A glutamate juts from a helix of molluscan peroxiredoxin-5, flanked by lysines, a small nonpolar patch and a loop bearing two serines. A 78-residue minibinder meets this site with two helices and a strand.

The target sequence: MPIEVGQDLPVVDLFEGTPDKKVNTSEFLKGKVVIFGVPGAFTPTCSKDHVPGFLKSVEAIKLKDVKTVVCVSVNDPFVMAAWGKSLDPSGSIQFLADTTGAFARALDLTVDLTAVLGNVRSKRYALVVENGKIKGINVEPDGTGLTCSRGADILKLL

The starting binder: GYNVDLPEFLRVIREVARRYFRRNYGIDRPDIRMRFELFEDGEIRARVRAVGRGRVFDFALSLELMYELYQRYLRENQ

Computed backbone of the complex, before any changes:
């Protein structure tokens, strides 16, 4: 069952930069955090629209007491680091690899993109976590479109 | 709608922004420029441009968020 408002944020390992640098989601259990998931690093909608749109909103989001804005994708951490540096050289967003898909599975927000991307990926979504609870969530209804999960949309939930 | 002294309001918002950039990006003295702008949805927002340590940040703040930040600043800096 897909994650819903009121549920606890799943606690899993994500990876930042290299496979040996773990960022466990337990780090997001205090305060307010925004997490958005994308189907894949370097893919067109993610690179040209979703992340740039979040970057336009990220300062306003953080000024609403959001500690960090996290982009998560089912990719390896070398790919996520390179992608994040190419789009966000100022380091406004934390780019984390869901290397095994464990976070997407724990949220029950997977989409099977094996035919086009080679494996099961994350649906596109944005969520607000406050003190470890899901306080707001927008999931793209078709899994990969961009209609409700923009940074400007998540501001409305804060 | 808000009953504020506008020059003081803007000084506070600038100080809030400076503290934000120090905390989040390690930038002590960013060059912060603000202007009110009518957006295509008919809403007035503050366009903020901050420059420091070779970085440029360009974003917008709603009047509601600015007032919220102003009120928070007043409570915390008494």
């Amino acid at each position: 069952m897909p994650i819903e408002v009121g549920q606890d944020l799943p606690v899993v390992d994500l990876f930042e930069g290299t496979p040996d640098k773990k960022v466990n989601t337990s780090e997001f259990l205090k305060g307010k955090v925004v997490i958005f998931g994308v189907p894949g690093a370097f893919t067109p909608t993610c690179s040209k629209d979703h992340v740039p749109g979040f970057l336009k909103s990220v300062e306003a989001i953080k000024l609403k007491d959001v500690k960090t804005v996290v982009c998560v994708s089912v990719n390896d951490p070398f790919v996520m680091a390179a992608w994040g540096k190419s789009l966000d050289p100022s380091g406004s967003i934390q780019f984390l690899a869901d290397t095994t898909g464990a976070f997407a599975r724990a949220l029950d927000l997977t989409v099977d993109l094996t035919a086009v991307l080679g494996n099961v990926r994350s649906k596109r979504y944005a969520l607000v976590v406050e003190n470890g609870k899901i306080k707001g969530i927008n999931v793209e209804p078709d899994g990969t479109g961009l209609t409700c999960s923009r940074g400007a949309d998540i501001l409305k939930l804060l | 709608g808000y009953n504020v002294d506008l020059p003081e309001f803007l000084r506070v918002i600038r100080e809030v922004a400076r503290r934000y950039f120090r905390r989040n990006y390690g930038i002590d003295r960013p060059d912060i420029r603000m202007r009110f702008e009518l957006f295509e949805d008919g809403e007035i927002r503050a366009r903020v441009r901050a420059v420091g340590r070779g970085r440029v940040f360009d974003f917008a703040l709603s009047l509601e968020l600015m007032y919220e930040l102003y009120q928070r600043y007043l409570r915390e800096n008494q």

Every structure and change in binding here is computed rather than measured. Each round tries one replacement in the parent, the best design so far.

## Round 1: R72P

Would R72P likely compromise the binder's hold? Yes, the predicted hold weakens. Arg72, on the binder's second helix, forms a salt bridge with target Asp65. Proline removes the charge and may distort the helix, but the variant cannot be placed reliably, so the cause is uncertain.

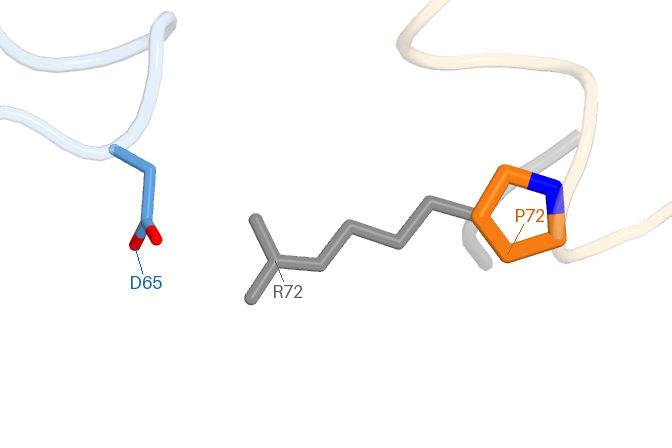
R72P near target Asp65, with the old side chain gray, the new one orange and the target's residues blue. In every panel, a dashed line is a polar contact in that particular model; the text goes by what most predictions agree on, which may be fewer bonds.

## Round 2: F57W

Does F57W strengthen or weaken the complex? Neither, in the prediction. On the binder's third strand, Phe57 only grazes target Glu59, Ser90 and Ser92. Tryptophan rests against Ser90, but a small polar residue probably offers the larger ring little to bury.

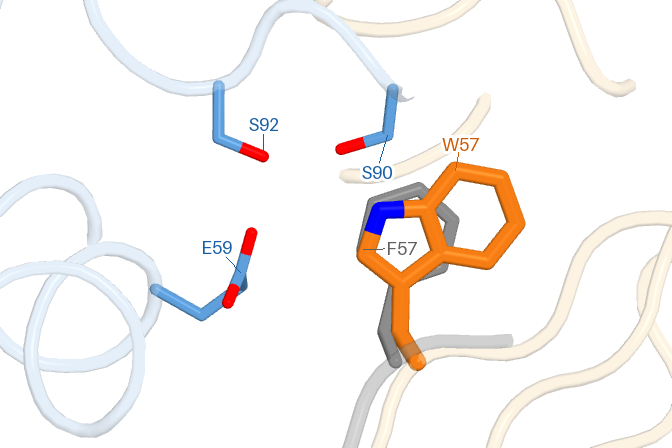
F57W beside target Glu59, Ser90 and Ser92.

## Round 3: Y25I

Would Y25I be preferred over the parent? No, the parent is predicted to bind better. Tyr25, on the binder's first helix, hydrogen-bonds to target Glu59, Lys62 and Ser92. Isoleucine lacks both the reach and the hydroxyl, a plausible explanation, although the variant's position is uncertain.

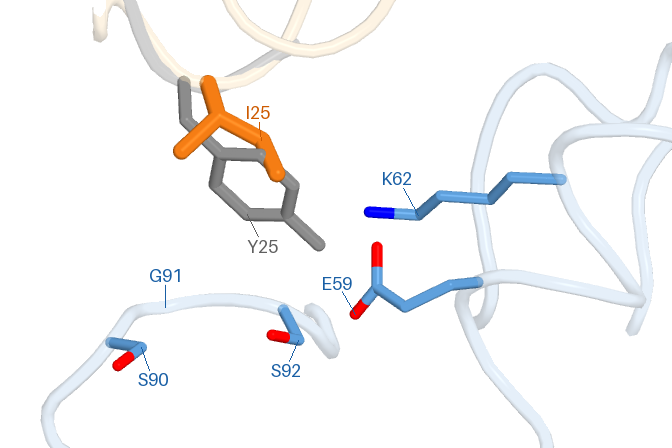
Y25I laid onto the parent's pose, near target Glu59, Lys62 and Ser92.

## Round 4: L65A

Is binding enhanced by L65A? No, predicted binding diminishes. Leu65, on the binder's second helix, lies against target Ala60 and Lys64. Alanine probably leaves a gap there, though no dependable pose confirms it.

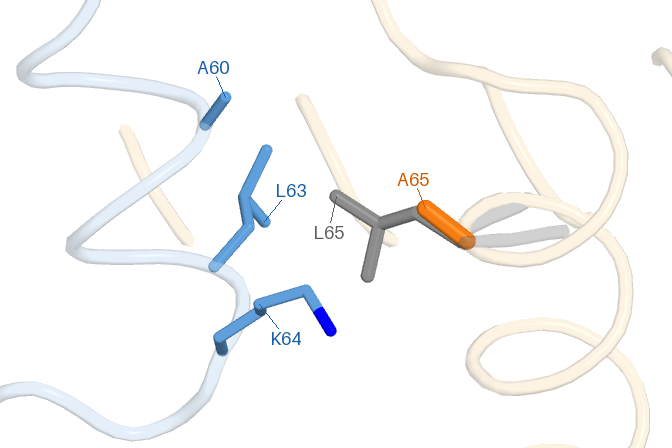
L65A laid onto the parent's pose, near target Ala60, Leu63 and Lys64.

## Round 5: Y20H

Would Y20H help or hurt the interaction? It is predicted to help greatly, and the variant becomes the parent. On the binder's first helix, histidine keeps tyrosine's hydrogen bond to target Glu59 and its packing against Lys62 and Leu63, but no longer presses on Glu59.

Elsewhere, the backbone of binder Val56 gains a hydrogen bond to target Ser90, while binder Tyr25 loses one to target Ser92. The smaller ring may let the binder settle more comfortably.

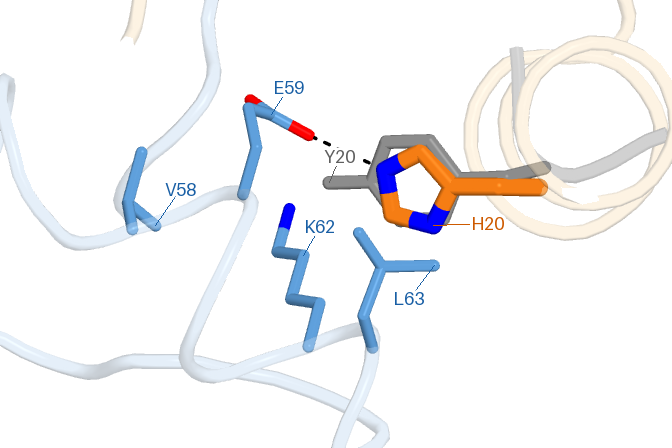
Y20H among target Val58, Glu59, Lys62 and Leu63.

## Round 6: L69P

Is L69P likely to loosen the binder's hold? Yes, the modelled loss is large. Leu69, on the binder's second helix, touches target Leu63, and proline does not. The salt bridges from binder Glu68 and Arg72 to target Lys64 and Asp65 also vanish, suggesting that proline, unable to donate a backbone hydrogen bond, disrupts the helix.

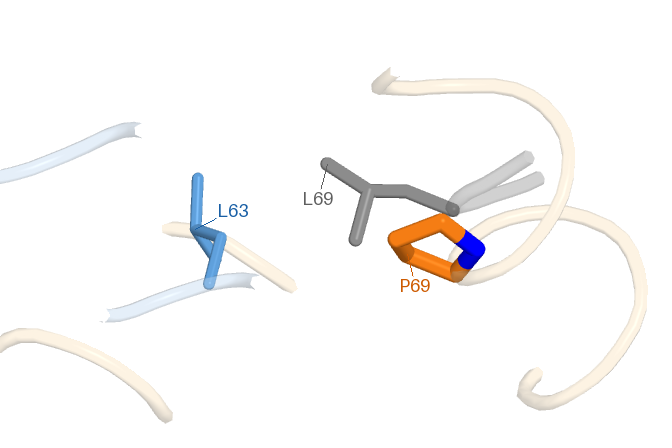
L69P beside target Leu63.

## Round 7: R47V

Does R47V strengthen or weaken the complex? It greatly strengthens the predicted complex and is carried forward. Neither residue, on the binder's second strand, keeps contact with the target, yet a backbone hydrogen bond appears between binder Ala60 and target Lys56. Valine favors strands and may steady the sheet, but direct contacts do not explain the gain.

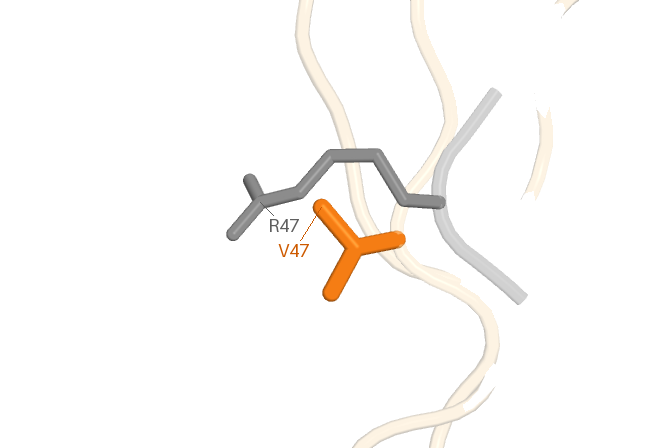
R47V, with no target residue near enough to draw.

## Round 8: F21L

Would F21L engage the target better than the parent? No, the parent is expected to bind far better. Phe21, on the binder's first helix, leans on target Glu59. Leucine loses that contact, and the backbone bond to target Lys56 goes too. The ring may brace the binder in position.

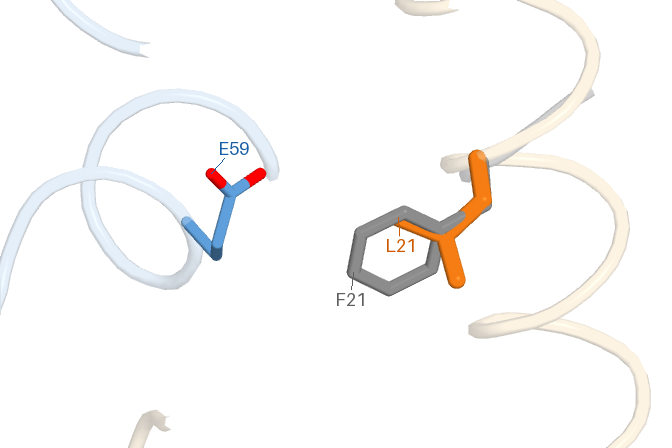
F21L beside target Glu59.

## Round 9: F59L

Does F59L enhance binding? No, computed binding falls sharply. Phe59, on the binder's third strand, lies against target Glu59, and leucine touches target Ala60 and Leu63 as well.

However, the backbone bond to target Lys56 disappears, binder Leu61 leaves target Ala60, and binder Leu65 leaves target Lys64. The flat ring probably maintains a spacing that its neighbors need.

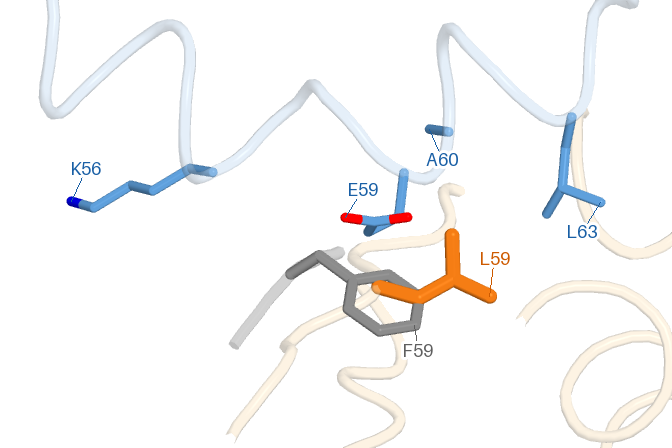
F59L among target Lys56, Glu59, Ala60 and Leu63.

## Round 10: L61W

Would L61W help or hurt? It hurts the predicted interaction badly. Leu61, on the binder's third strand, fits against target Ala60, whereas tryptophan meets target Leu63. Its bulk may wedge the surfaces apart, since the backbone bond to target Lys56 and binder Leu65's contact with target Lys64 are both lost.

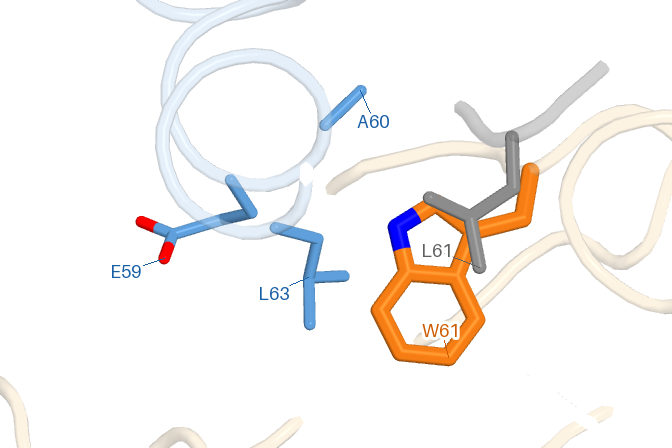
L61W near target Glu59, Ala60 and Leu63.

## Round 11: A60I

Would A60I compromise the binder's hold? Unlikely; the predicted hold tightens, and the replacement is kept. On the binder's third strand, isoleucine preserves alanine's backbone bond to target Lys56 and adds packing against that residue. Lysine's long hydrocarbon stem plausibly suits a larger nonpolar neighbor.

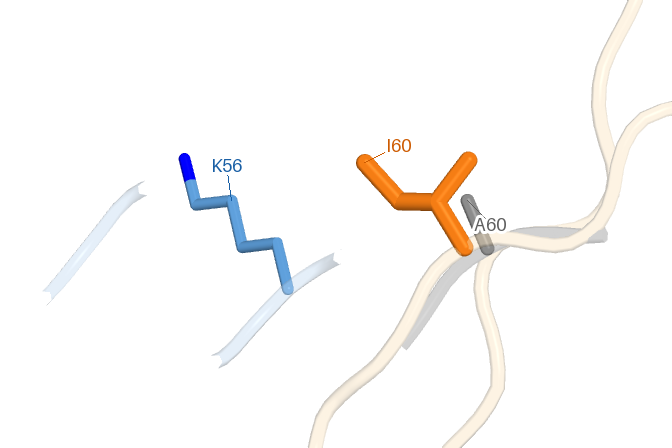
A60I beside target Lys56.

## Round 12: F57R

Is the complex stronger or weaker with F57R? It is modelled as weaker. In this parent, binder Phe57 rests on target Ser90. Arginine keeps that contact and adds hydrogen bonds to target Ser92 and the Ser90 backbone. These may not repay the cost of restraining a flexible, charged chain and stripping away its water.

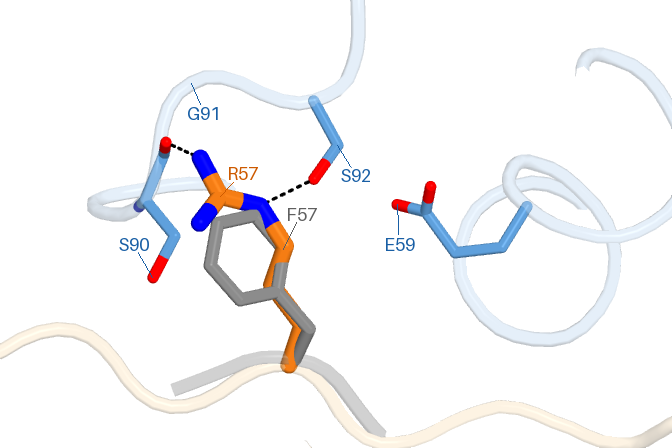
F57R near target Glu59, Ser90, Gly91 and Ser92.

## Round 13: R55N

Would R55N be preferred over the parent? No; neither is predicted to bind better. Arg55, on the binder's third strand, touches target Ser90 and hydrogen-bonds to its backbone. Asparagine also touches and bonds to that serine, so length and charge seem dispensable.

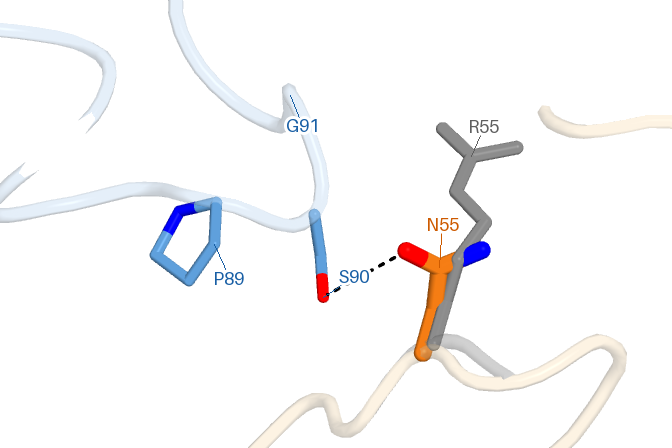
R55N beside target Pro89, Ser90 and Gly91.

## Round 14: R55S

Is binding enhanced by R55S? No, predicted binding is essentially unaltered. Serine still touches target Ser90 but lacks binder Arg55's hydrogen bond, which suggests that this bond contributes little.

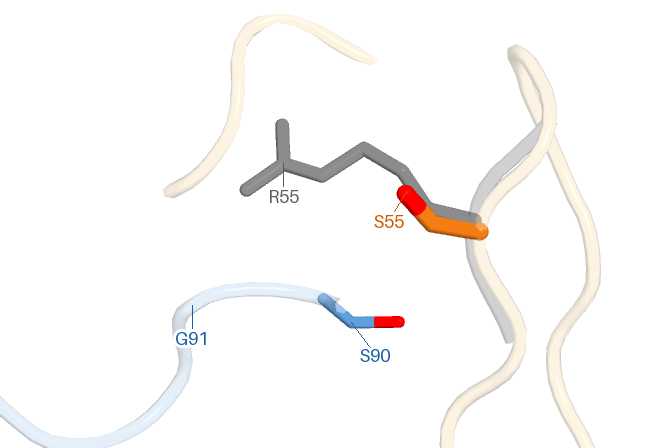
R55S beside target Ser90 and Gly91.

## Round 15: I60Y

Would I60Y help or hurt the interaction? Neither, really, as modelled, so binder Ile60 stays. Tyrosine retains both the backbone bond and the packing with target Lys56. Once a side chain reaches that lysine, further bulk apparently adds nothing.

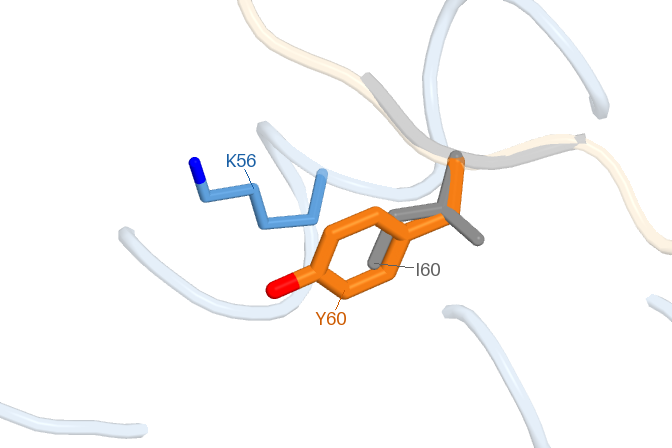
I60Y beside target Lys56.

## Round 16: H20L

Would H20L likely compromise the hold? Yes, it is expected to loosen. Leucine packs against target Glu59, Lys62 and Leu63 but cannot replace binder His20's hydrogen bond to Glu59, and binder Tyr25 stops packing against that glutamate. Nonpolar contact alone seems a poorer match here.

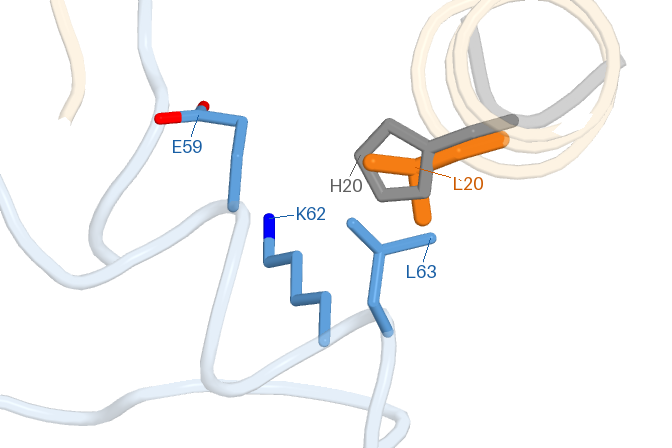
H20L among target Glu59, Lys62 and Leu63.

## Round 17: H20Q

Does H20Q strengthen or weaken the complex? It weakens the computed complex greatly. Glutamine keeps binder His20's contacts and adds hydrogen bonds to the backbone of target Glu59 and Leu63, so contacts do not explain the loss. Perhaps a compact, rigid, polar ring fits best: tyrosine is larger, leucine nonpolar and glutamine flexible.

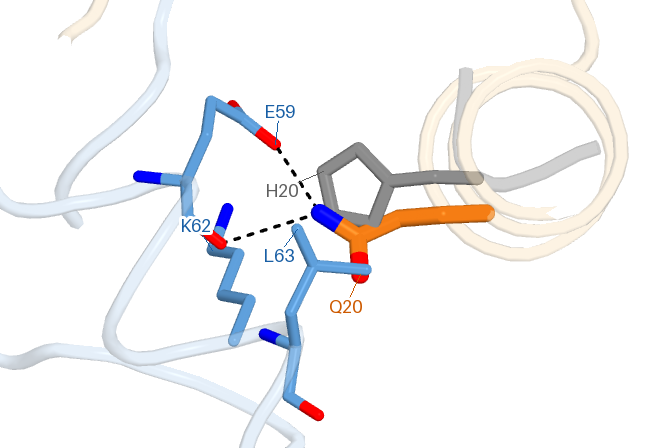
H20Q among target Glu59, Lys62 and Leu63.

## Round 18: E68D

Would E68D be preferred over the parent? No; predicted binding is about equal, and the parent stays. Glu68, on the binder's second helix, forms a salt bridge with target Lys64 that the shorter aspartate loses. Competition from water may make that bridge worth little.

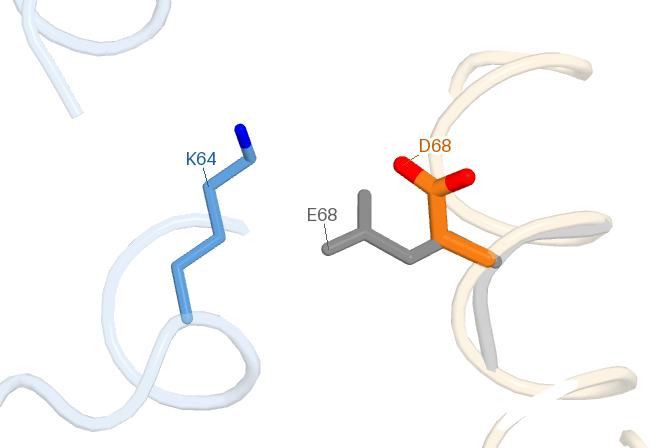
E68D near target Lys64.

The best design overall emerges from round 11, carries Y20H, R47V and A60I, and is predicted to bind far better than the start, with a confidently modelled interface: GYNVDLPEFLRVIREVARRHFRRNYGIDRPDIRMRFELFEDGEIRAVVRAVGRGRVFDFILSLELMYELYQRYLRENQ

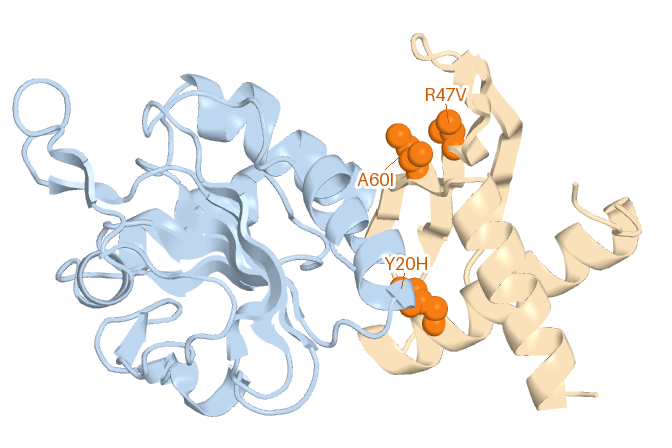
The final complex, with the target pale blue, the binder pale orange and the side chains from Y20H, R47V and A60I as orange spheres.

So what does this target want? The predictions favor rings around its Glu59: histidine at binder position 20 and tyrosine at 25 for hydrogen bonds, and phenylalanines at 21 and 59 for packing. They favor binder leucines at 61, 65 and 69 over target Ala60, Leu63 and Lys64, and probably arginine at 72 opposite target Asp65, though only proline is compared there.

In the binder's sheet, they favor valine at 47, and isoleucine or tyrosine at 60, where the backbone pairs with target Lys56. Binder position 57 accepts phenylalanine or tryptophan, while 55 and 68 tolerate shorter polar residues. The predictions argue against proline in the second helix, tryptophan at 61, trimming the side chains at 21, 25, 59 or 65, and trading a ring at 20 or 57 for a flexible chain, even one that makes more hydrogen bonds.